Q: Which surface of the target, a bacterial DUF4440 domain-containing protein, does this helical minibinder cover?

Target: MTQVRQAIEEENAKFGEAVRQADGAAIAGLYTEDATLLPPDSDLIKGRGGIEAFWKGGLQMGIKEAVLTTVDLSGGGDLAYEIGKFALKIQPEGQEPIEQKGKYVVVWKKAPDAGWKLHVDIWNSGPAATQGR

Starting binder: SEEERARKKYEALLKLLERLKEMAEEKADPDEVWGALAILMIEFRYLIANNKFTKEQKEKLKEIMKEIKEELKKQ

This is the structural model for those sequences.
């Protein structure tokens, strides 16, 4: 599990880097081809193509940074599930940044000819972002 | 000041909603528009609840969100 955790944390870092580069295709490439995205207040999205479009839309809102922190990780074989926390920095042009925090569950799948990829990704905001840090 | 910070956050939210409205009006890929909306929807409600926006500012933000949702229904 320690080696799997390290590999997944490396994939989370790639996710953050792809966000920093505003590269929606790179983000989508971190998912399996038939992955499922479960955003809050929306229908599920299946498939890498729809996931790419989703993140391209999100990037157009000015997401500049995503930090993903693993809280728990478990699983076996070619499947793992991760509970984590995220922090997004959204920077509209010429405006103050907006920060959003939340938590997620990701089911990871080890691809036959590649490493670990996101296979199911569900998240929501919370706790309500604190202003008094 | 707290009022100045709230005003700057209001302006940032307004900018984001205007961009989302442009995407919806341009008939962008529905998945892109829903992605943008999903990122902003939870933040929109949180920011309105947790900032001292004026009544006028809150009404303006909610009006634009309603317009965006109406535009999406046309698609």
């Amino acid at each position: 599990m320690t080696q799997v955790r390290q590999a997944i944390e490396e994939e989370n870092a790639k996710f953050g880097e792809a966000v920093r580069q505003a590269d929606g295709a790179a983000i989508a490439g971190l998912y399996t081809e038939d992955a499922t995205l479960l955003p809050p207040d929306s229908d599920l999205i299946k498939g890498r193509g729809g996931i790419e479009a989703f993140w391209k839309g999100g990037l157009q809102m000015g997401i500049k940074e995503a930090v993903l922190t693993t809280v728990d990780l478990s699983g076996g074989g070619d499947l793992a599930y991760e509970i984590g926390k995220f922090a997004l920095k959204i920077q509209p042009e010429g405006q103050e940044p907006i920060e959003q925090k939340g938590k997620y569950v990701v089911v990871w799948k080890k691809a036959p000819d590649a490493g670990w990829k996101l296979h199911v990704d569900i998240w929501n905001s919370g706790p309500a972002a604190t202003q008094g840090r | 000041s707290e009022e100045e910070r709230a005003r700057k956050k209001y302006e940032a939210l307004l900018k984001l909603l205007e961009r989302l409205k442009e995407m919806a009006e341009e008939k962008a890929d529905p998945d892109e528009v829903w992605g943008a909306l999903a990122i902003l929807m939870i933040e929109f409600r949180y920011l309105i609840a947790n900032n001292k926006f004026t009544k006028e500012q809150k009404e303006k933000l909610k009006e634009i969100m309603k317009e965006i949702k109406e535009e999406l229904k046309k698609q």

A: It covers a largely nonpolar patch formed by the target's helical Phe54 and Met61, strand residues Ile90 and Ile98, and neighboring loops. All structures and binding outcomes here are computed, not measured.

Q: What does Glu32Asp + Ile42Val do in the binder's second helix?

A: The modelled interface deteriorates, and the candidate cannot be placed reliably. Glu32 originally meets the target's Ala53 and Lys56, and Ile42 its Pro40 and Ser125. Either shortened side chain might fall short of its partners.

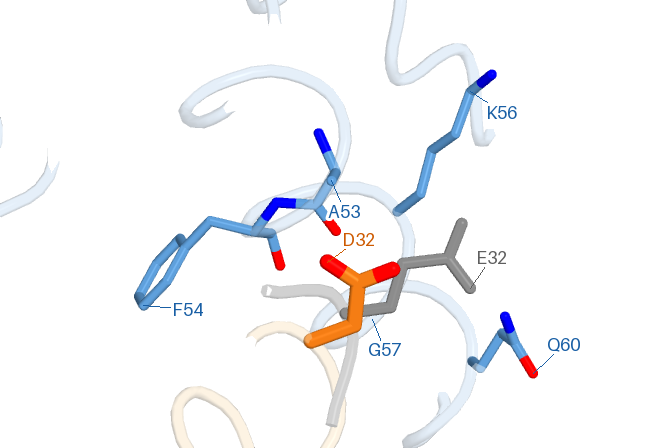
Glu32Asp overlaid on the parent's pose near Ala53 and Lys56, with the old side chain gray, the new orange and target residues blue. These views use one predicted model apiece and draw its polar contacts as dashes; only those that persist from model to model count as bonds in the text.

Q: And Lys8Ile + Arg19Leu, in the first helix?

A: Predicted binding is reduced, with no dependable pose. In the parent, Lys8 touches the target's Glu96 and Arg19 hydrogen-bonds to its Gln60. Hydrocarbon side chains may suit these polar partners poorly.

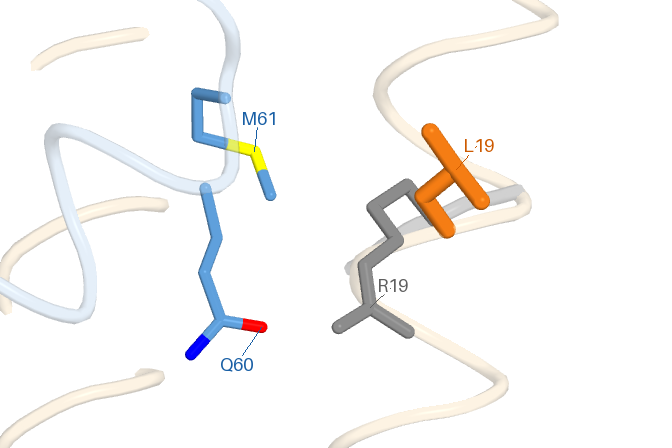
Arg19Leu overlaid on the parent's pose near target Gln60 and Met61.

Q: What about Met41Glu + Leu47Tyr, in the second helix?

A: The modelled interface improves greatly, and this becomes the parent. Met41 has no stable partner, while Glu41 lies near the target's like-charged Asp41. Leu47 rests on target Ile98, which Tyr47 only grazes. Neither explains the gain, but the binder shifts: its Asp31 reaches target Ile45 and Gly50, and its Trp34 reaches Ser42, while some first-helix contacts disappear.

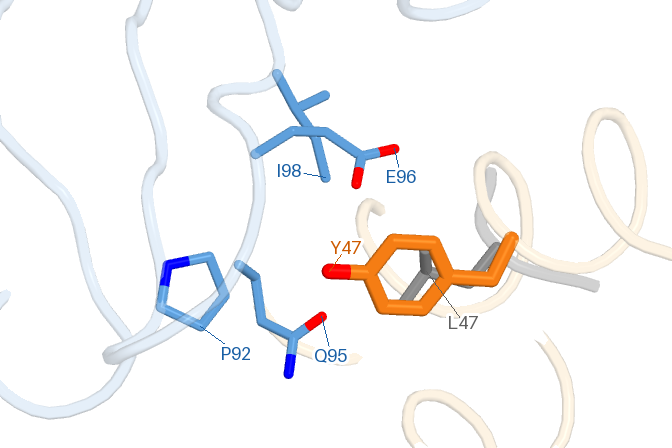
Leu47Tyr near target Pro92, Gln95, Glu96 and Ile98, with the old binder overlaid on the new pose.

Q: How does Ile39Met fare?

A: It is predicted to bind much more weakly. Ile39 nestles among the target's Gly58, Met61, Ile63 and Ile90, and methionine loses Ile90. A branched side chain probably fills this hollow better.

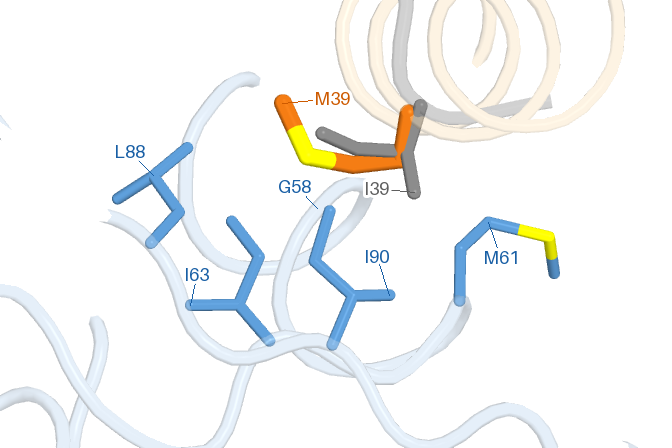
Ile39Met among target Gly58, Met61, Ile63 and Ile90.

Q: And Ile39Leu + Ile42Arg?

A: Predicted binding falls sharply. The pose moves, with Leu39 keeping target Met61 and reaching Phe54 but losing Gly58, Ile63 and Ile90. Position 42 trades the target's Ile90 and Gln100 for Ser125. Either replacement could disturb the nonpolar packing.

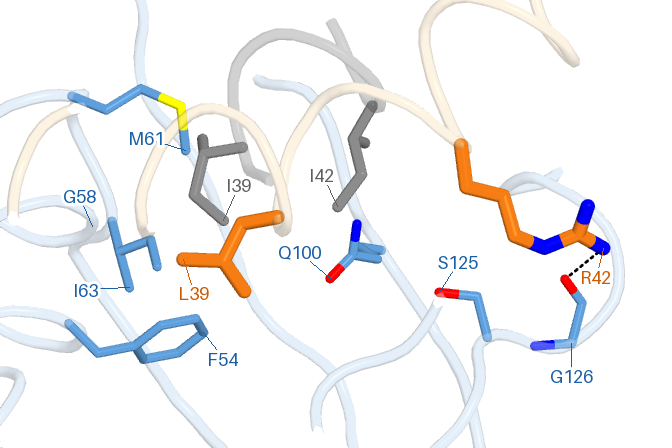
Ile39Leu + Ile42Arg near target Phe54, Met61, Gln100 and Ser125.

Q: What comes of Lys9Leu + Trp34Tyr, one in each helix?

A: Predicted binding is essentially unchanged. Leu9 touches target Gln95 without lysine's hydrogen bond, and Tyr34 covers target Ser42 and Phe54 as tryptophan does. That bond and the larger ring seem dispensable.

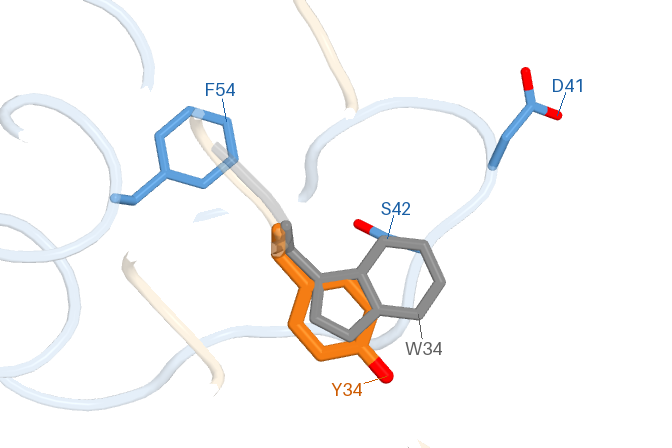
Trp34Tyr beside target Ser42 and Phe54.

Q: Does Tyr46Gln, late in the second helix, matter?

A: The modelled interface holds about level. Tyr46 hydrogen-bonds to target Glu96 and lies against Ile98 and the Ala129 loop. Glutamine keeps Ile98 and bonds to the backbone of Glu99, which may compensate.

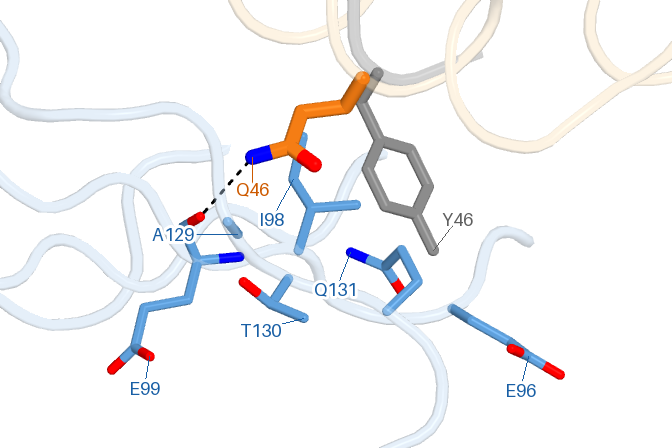
Tyr46Gln near target Glu96, Ile98, Glu99 and Ala129.

Q: What about Asp31Ala + Tyr47Asn, at opposite ends of that helix?

A: Predicted binding stays about the same. Ala31 retains the target's Ile45 and Gly50, while Asn47 gives up tyrosine's glancing contacts. Neither the charge nor the ring appears essential.

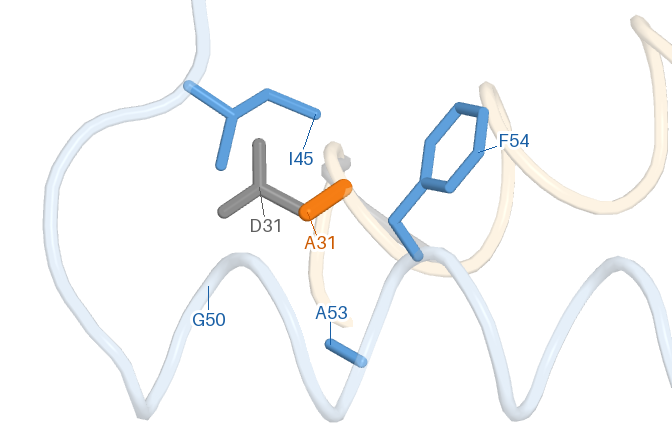
Asp31Ala beside target Ile45 and Gly50.

Q: And Asp31Ile + Arg45Leu?

A: This is predicted to bind far worse, and its placement is uncertain. The parent's Arg45 only brushes target Gln100 and Ser125, whereas Asp31 sits against Ile45 and Gly50. Isoleucine might crowd that spot, though the pair cannot separate causes.

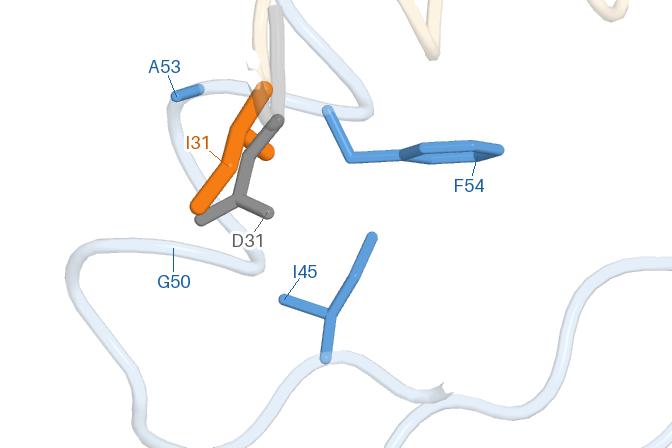
Asp31Ile near target Ile45, Gly50 and Ala53.

Q: What does Asp31Gln do alone?

A: It is predicted to diminish binding severely, leaving no trustworthy pose. With aspartate and alanine both accommodated against target Ile45 and Gly50, the likely reading is that only small side chains fit.

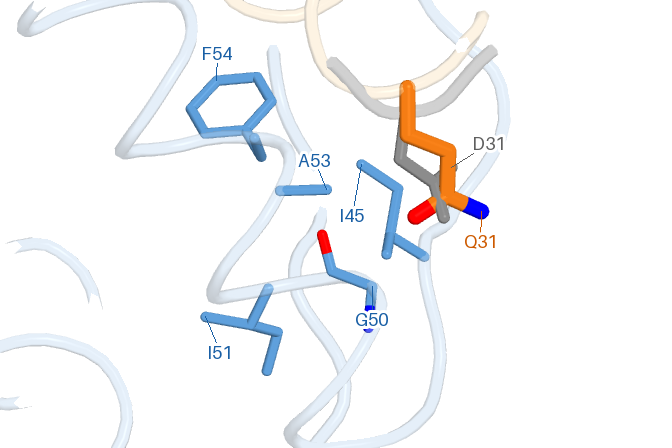
Asp31Gln near target Ile45, Gly50 and Phe54.

Q: How about Glu22Lys, in the first helix?

A: Predicted binding is improved, and this candidate becomes the parent. Neither side chain touches the target consistently, so contacts do not explain it. Reversing the charge might help electrostatics at a distance.

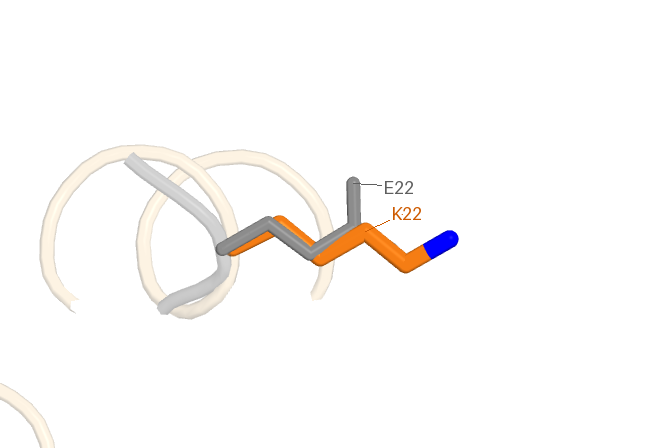
Glu22Lys, with no target residue close enough to draw.

Q: And Ala36Tyr + Ile39Thr?

A: The modelled interface deteriorates badly, with no reliable placement. Ala36 lies against target Gly57 and Met61, probably leaving little room for a ring. Threonine also brings a hydroxyl to Ile39's nonpolar hollow, so either could be responsible.

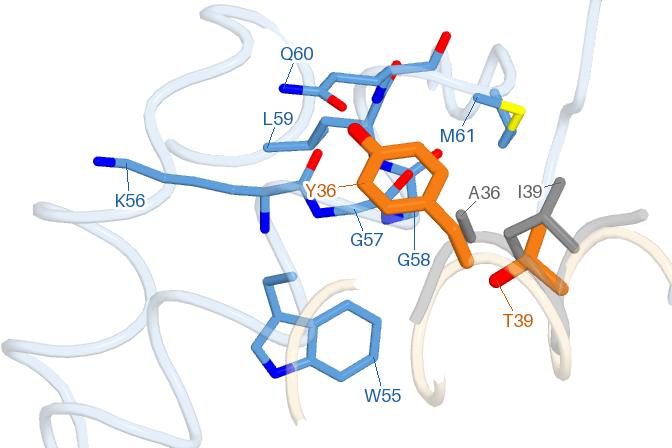
Ala36Tyr + Ile39Thr overlaid on the parent's pose near target Gly57, Gly58 and Met61.

Q: What happens with Ile42Leu + Tyr46Lys?

A: The candidate is predicted to bind much more weakly. Leu42 keeps target Gln100 but loses Ile90, and Lys46 exchanges target Glu96 and the Ala129 loop for Glu99's backbone. Glutamine makes a similar exchange harmlessly, which hints at Leu42, though lysine's charge may contribute.

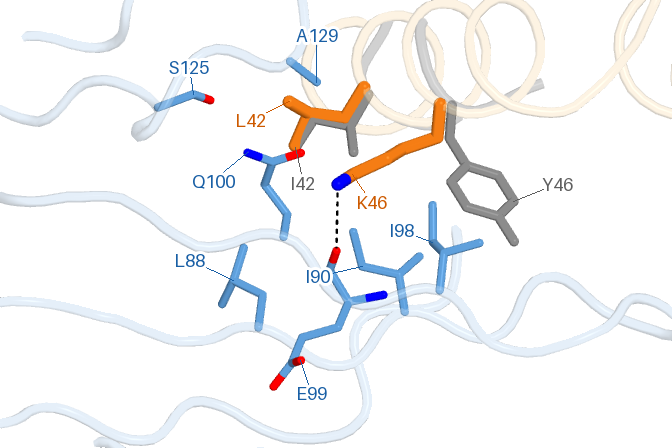
Ile42Leu + Tyr46Lys near target Ile90, Ile98, Glu99 and Gln100.

Q: And Asp29Glu, in the loop between the helices?

A: Predicted binding hardly moves. Aspartate just skims target Ala53, and glutamate keeps the charge without a lasting contact, so little seems at stake.

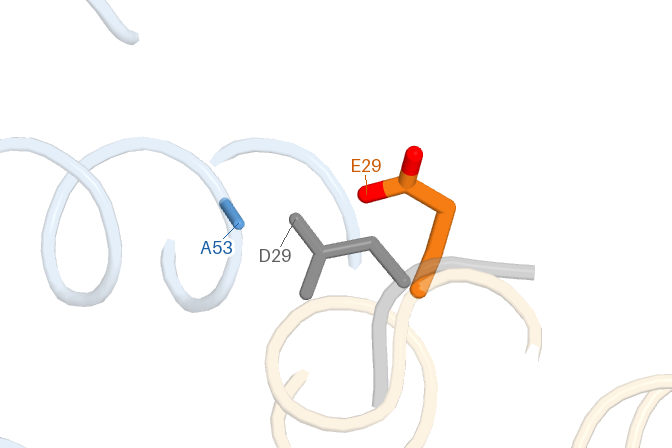
Asp29Glu near target Ala53.

Q: What about Ala38Phe + Glu43Leu, midway along the second helix?

A: The pair is predicted to boost binding and is carried forward. Ala38 scarcely reaches target Phe54, whereas Phe38 fits among Pro40, Phe54, Leu88 and Trp123. Leu43 keeps glutamate's contacts with target Ile90 and Pro92 and adds Ile98. Both plausibly bury more nonpolar surface, though their shares are unknown.

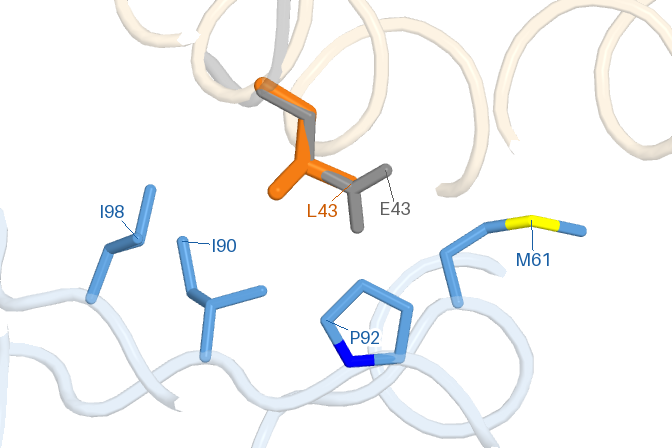
Glu43Leu near target Ile90, Pro92 and Ile98.

Q: How does Ala12Lys fare, in the first helix?

A: Predicted binding is practically unchanged. Both side chains touch target Gln95, suggesting an edge position with room to spare.

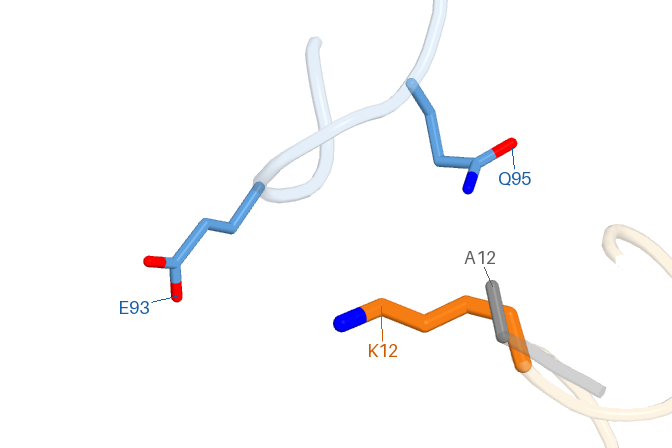
Ala12Lys near target Glu93 and Gln95.

Q: And Phe38Ile?

A: It is predicted to bind far worse. Isoleucine keeps target Phe54 and meets Pro39 and Ser42, but loses Pro40, Leu88 and Trp123. The binder shifts, pulling its Asp31 off the target. This pocket apparently prefers a ring's reach and flat shape.

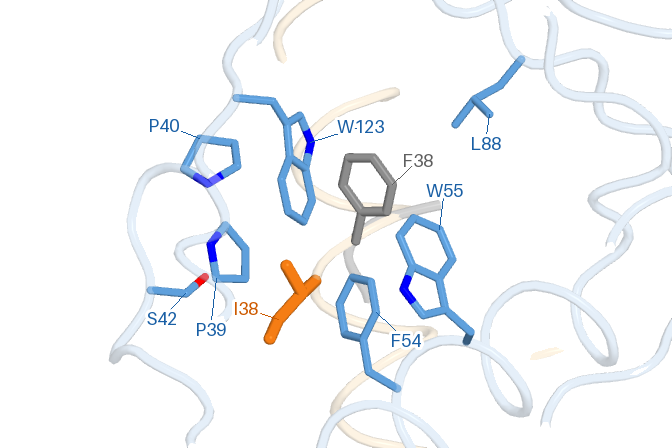
Phe38Ile near target Pro40, Phe54, Leu88 and Trp123.

Q: What does Ile42Pro do?

A: Predicted binding is greatly reduced. Pro42 still meets target Gln100, but both it and the binder's Leu43 lose target Ile90. Proline also lacks the backbone hydrogen that a helix uses for bonding, so distortion may add to the cost.

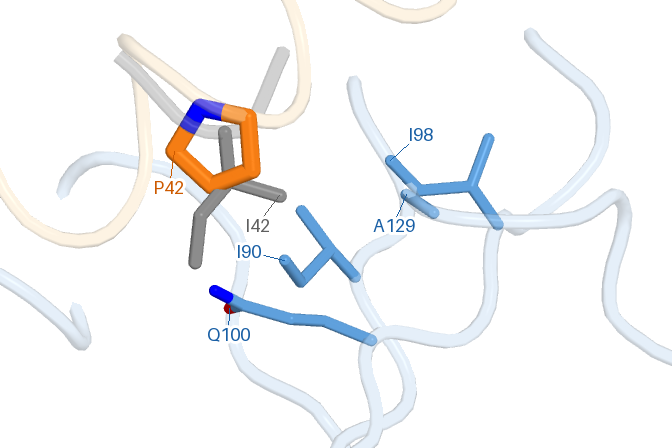
Ile42Pro near target Ile90 and Gln100.

Q: And Trp34Ser + Tyr46Ser?

A: The modelled interface is about as good as the parent's. Ser34 keeps target Phe54 but loses Ser42. Ser46 gives up target Ile98 and Thr130 yet hydrogen-bonds to Ala129's backbone, as does the binder's Asn50. These bonds may offset the lost packing.

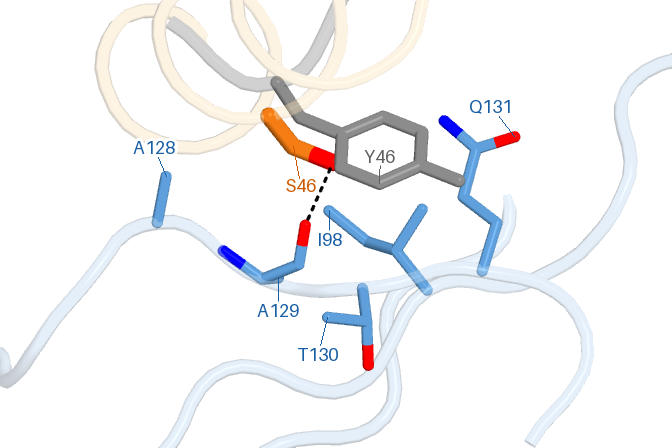
Tyr46Ser near target Ile98, Ala129 and Thr130.

Q: Which design is best overall?

A: The one carrying Glu22Lys + Ala38Phe + Met41Glu + Glu43Leu + Leu47Tyr, which is predicted to bind far more tightly than the start, in a confidently modelled pose.

Final binder: SEEERARKKYEALLKLLERLKKMAEEKADPDEVWGALFILEILFRYYIANNKFTKEQKEKLKEIMKEIKEELKKQ

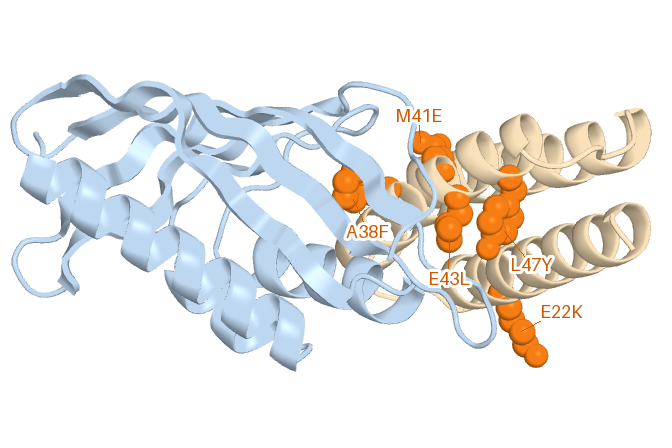
The final complex, with the target pale blue, the binder pale orange and side chains that differ from the start as orange spheres.

Q: What does this target want from a binder?

A: The predictions favor a nonpolar face on the binder's second helix: Phe38 reaching the target's Phe54, Leu88 and Trp123, Ile39 between its Met61 and Ile90, and Ile42 also against Ile90. Leu43 beside target Ile98 appears suitable, though it arrives only alongside Phe38. Binder position 31, facing target Gly50, should stay small, as probably should 36, facing Gly57. Lys22 and the pairing of Glu41 with Tyr47 are favored for reasons their contacts leave unclear.

Binder positions 9, 12, 29, 34, 46 and 47 tolerate at least some change. The predictions argue against bulk at 31, trading the ring at 38 for a branched chain, and replacing the isoleucines at 39 and 42, even with similarly nonpolar residues.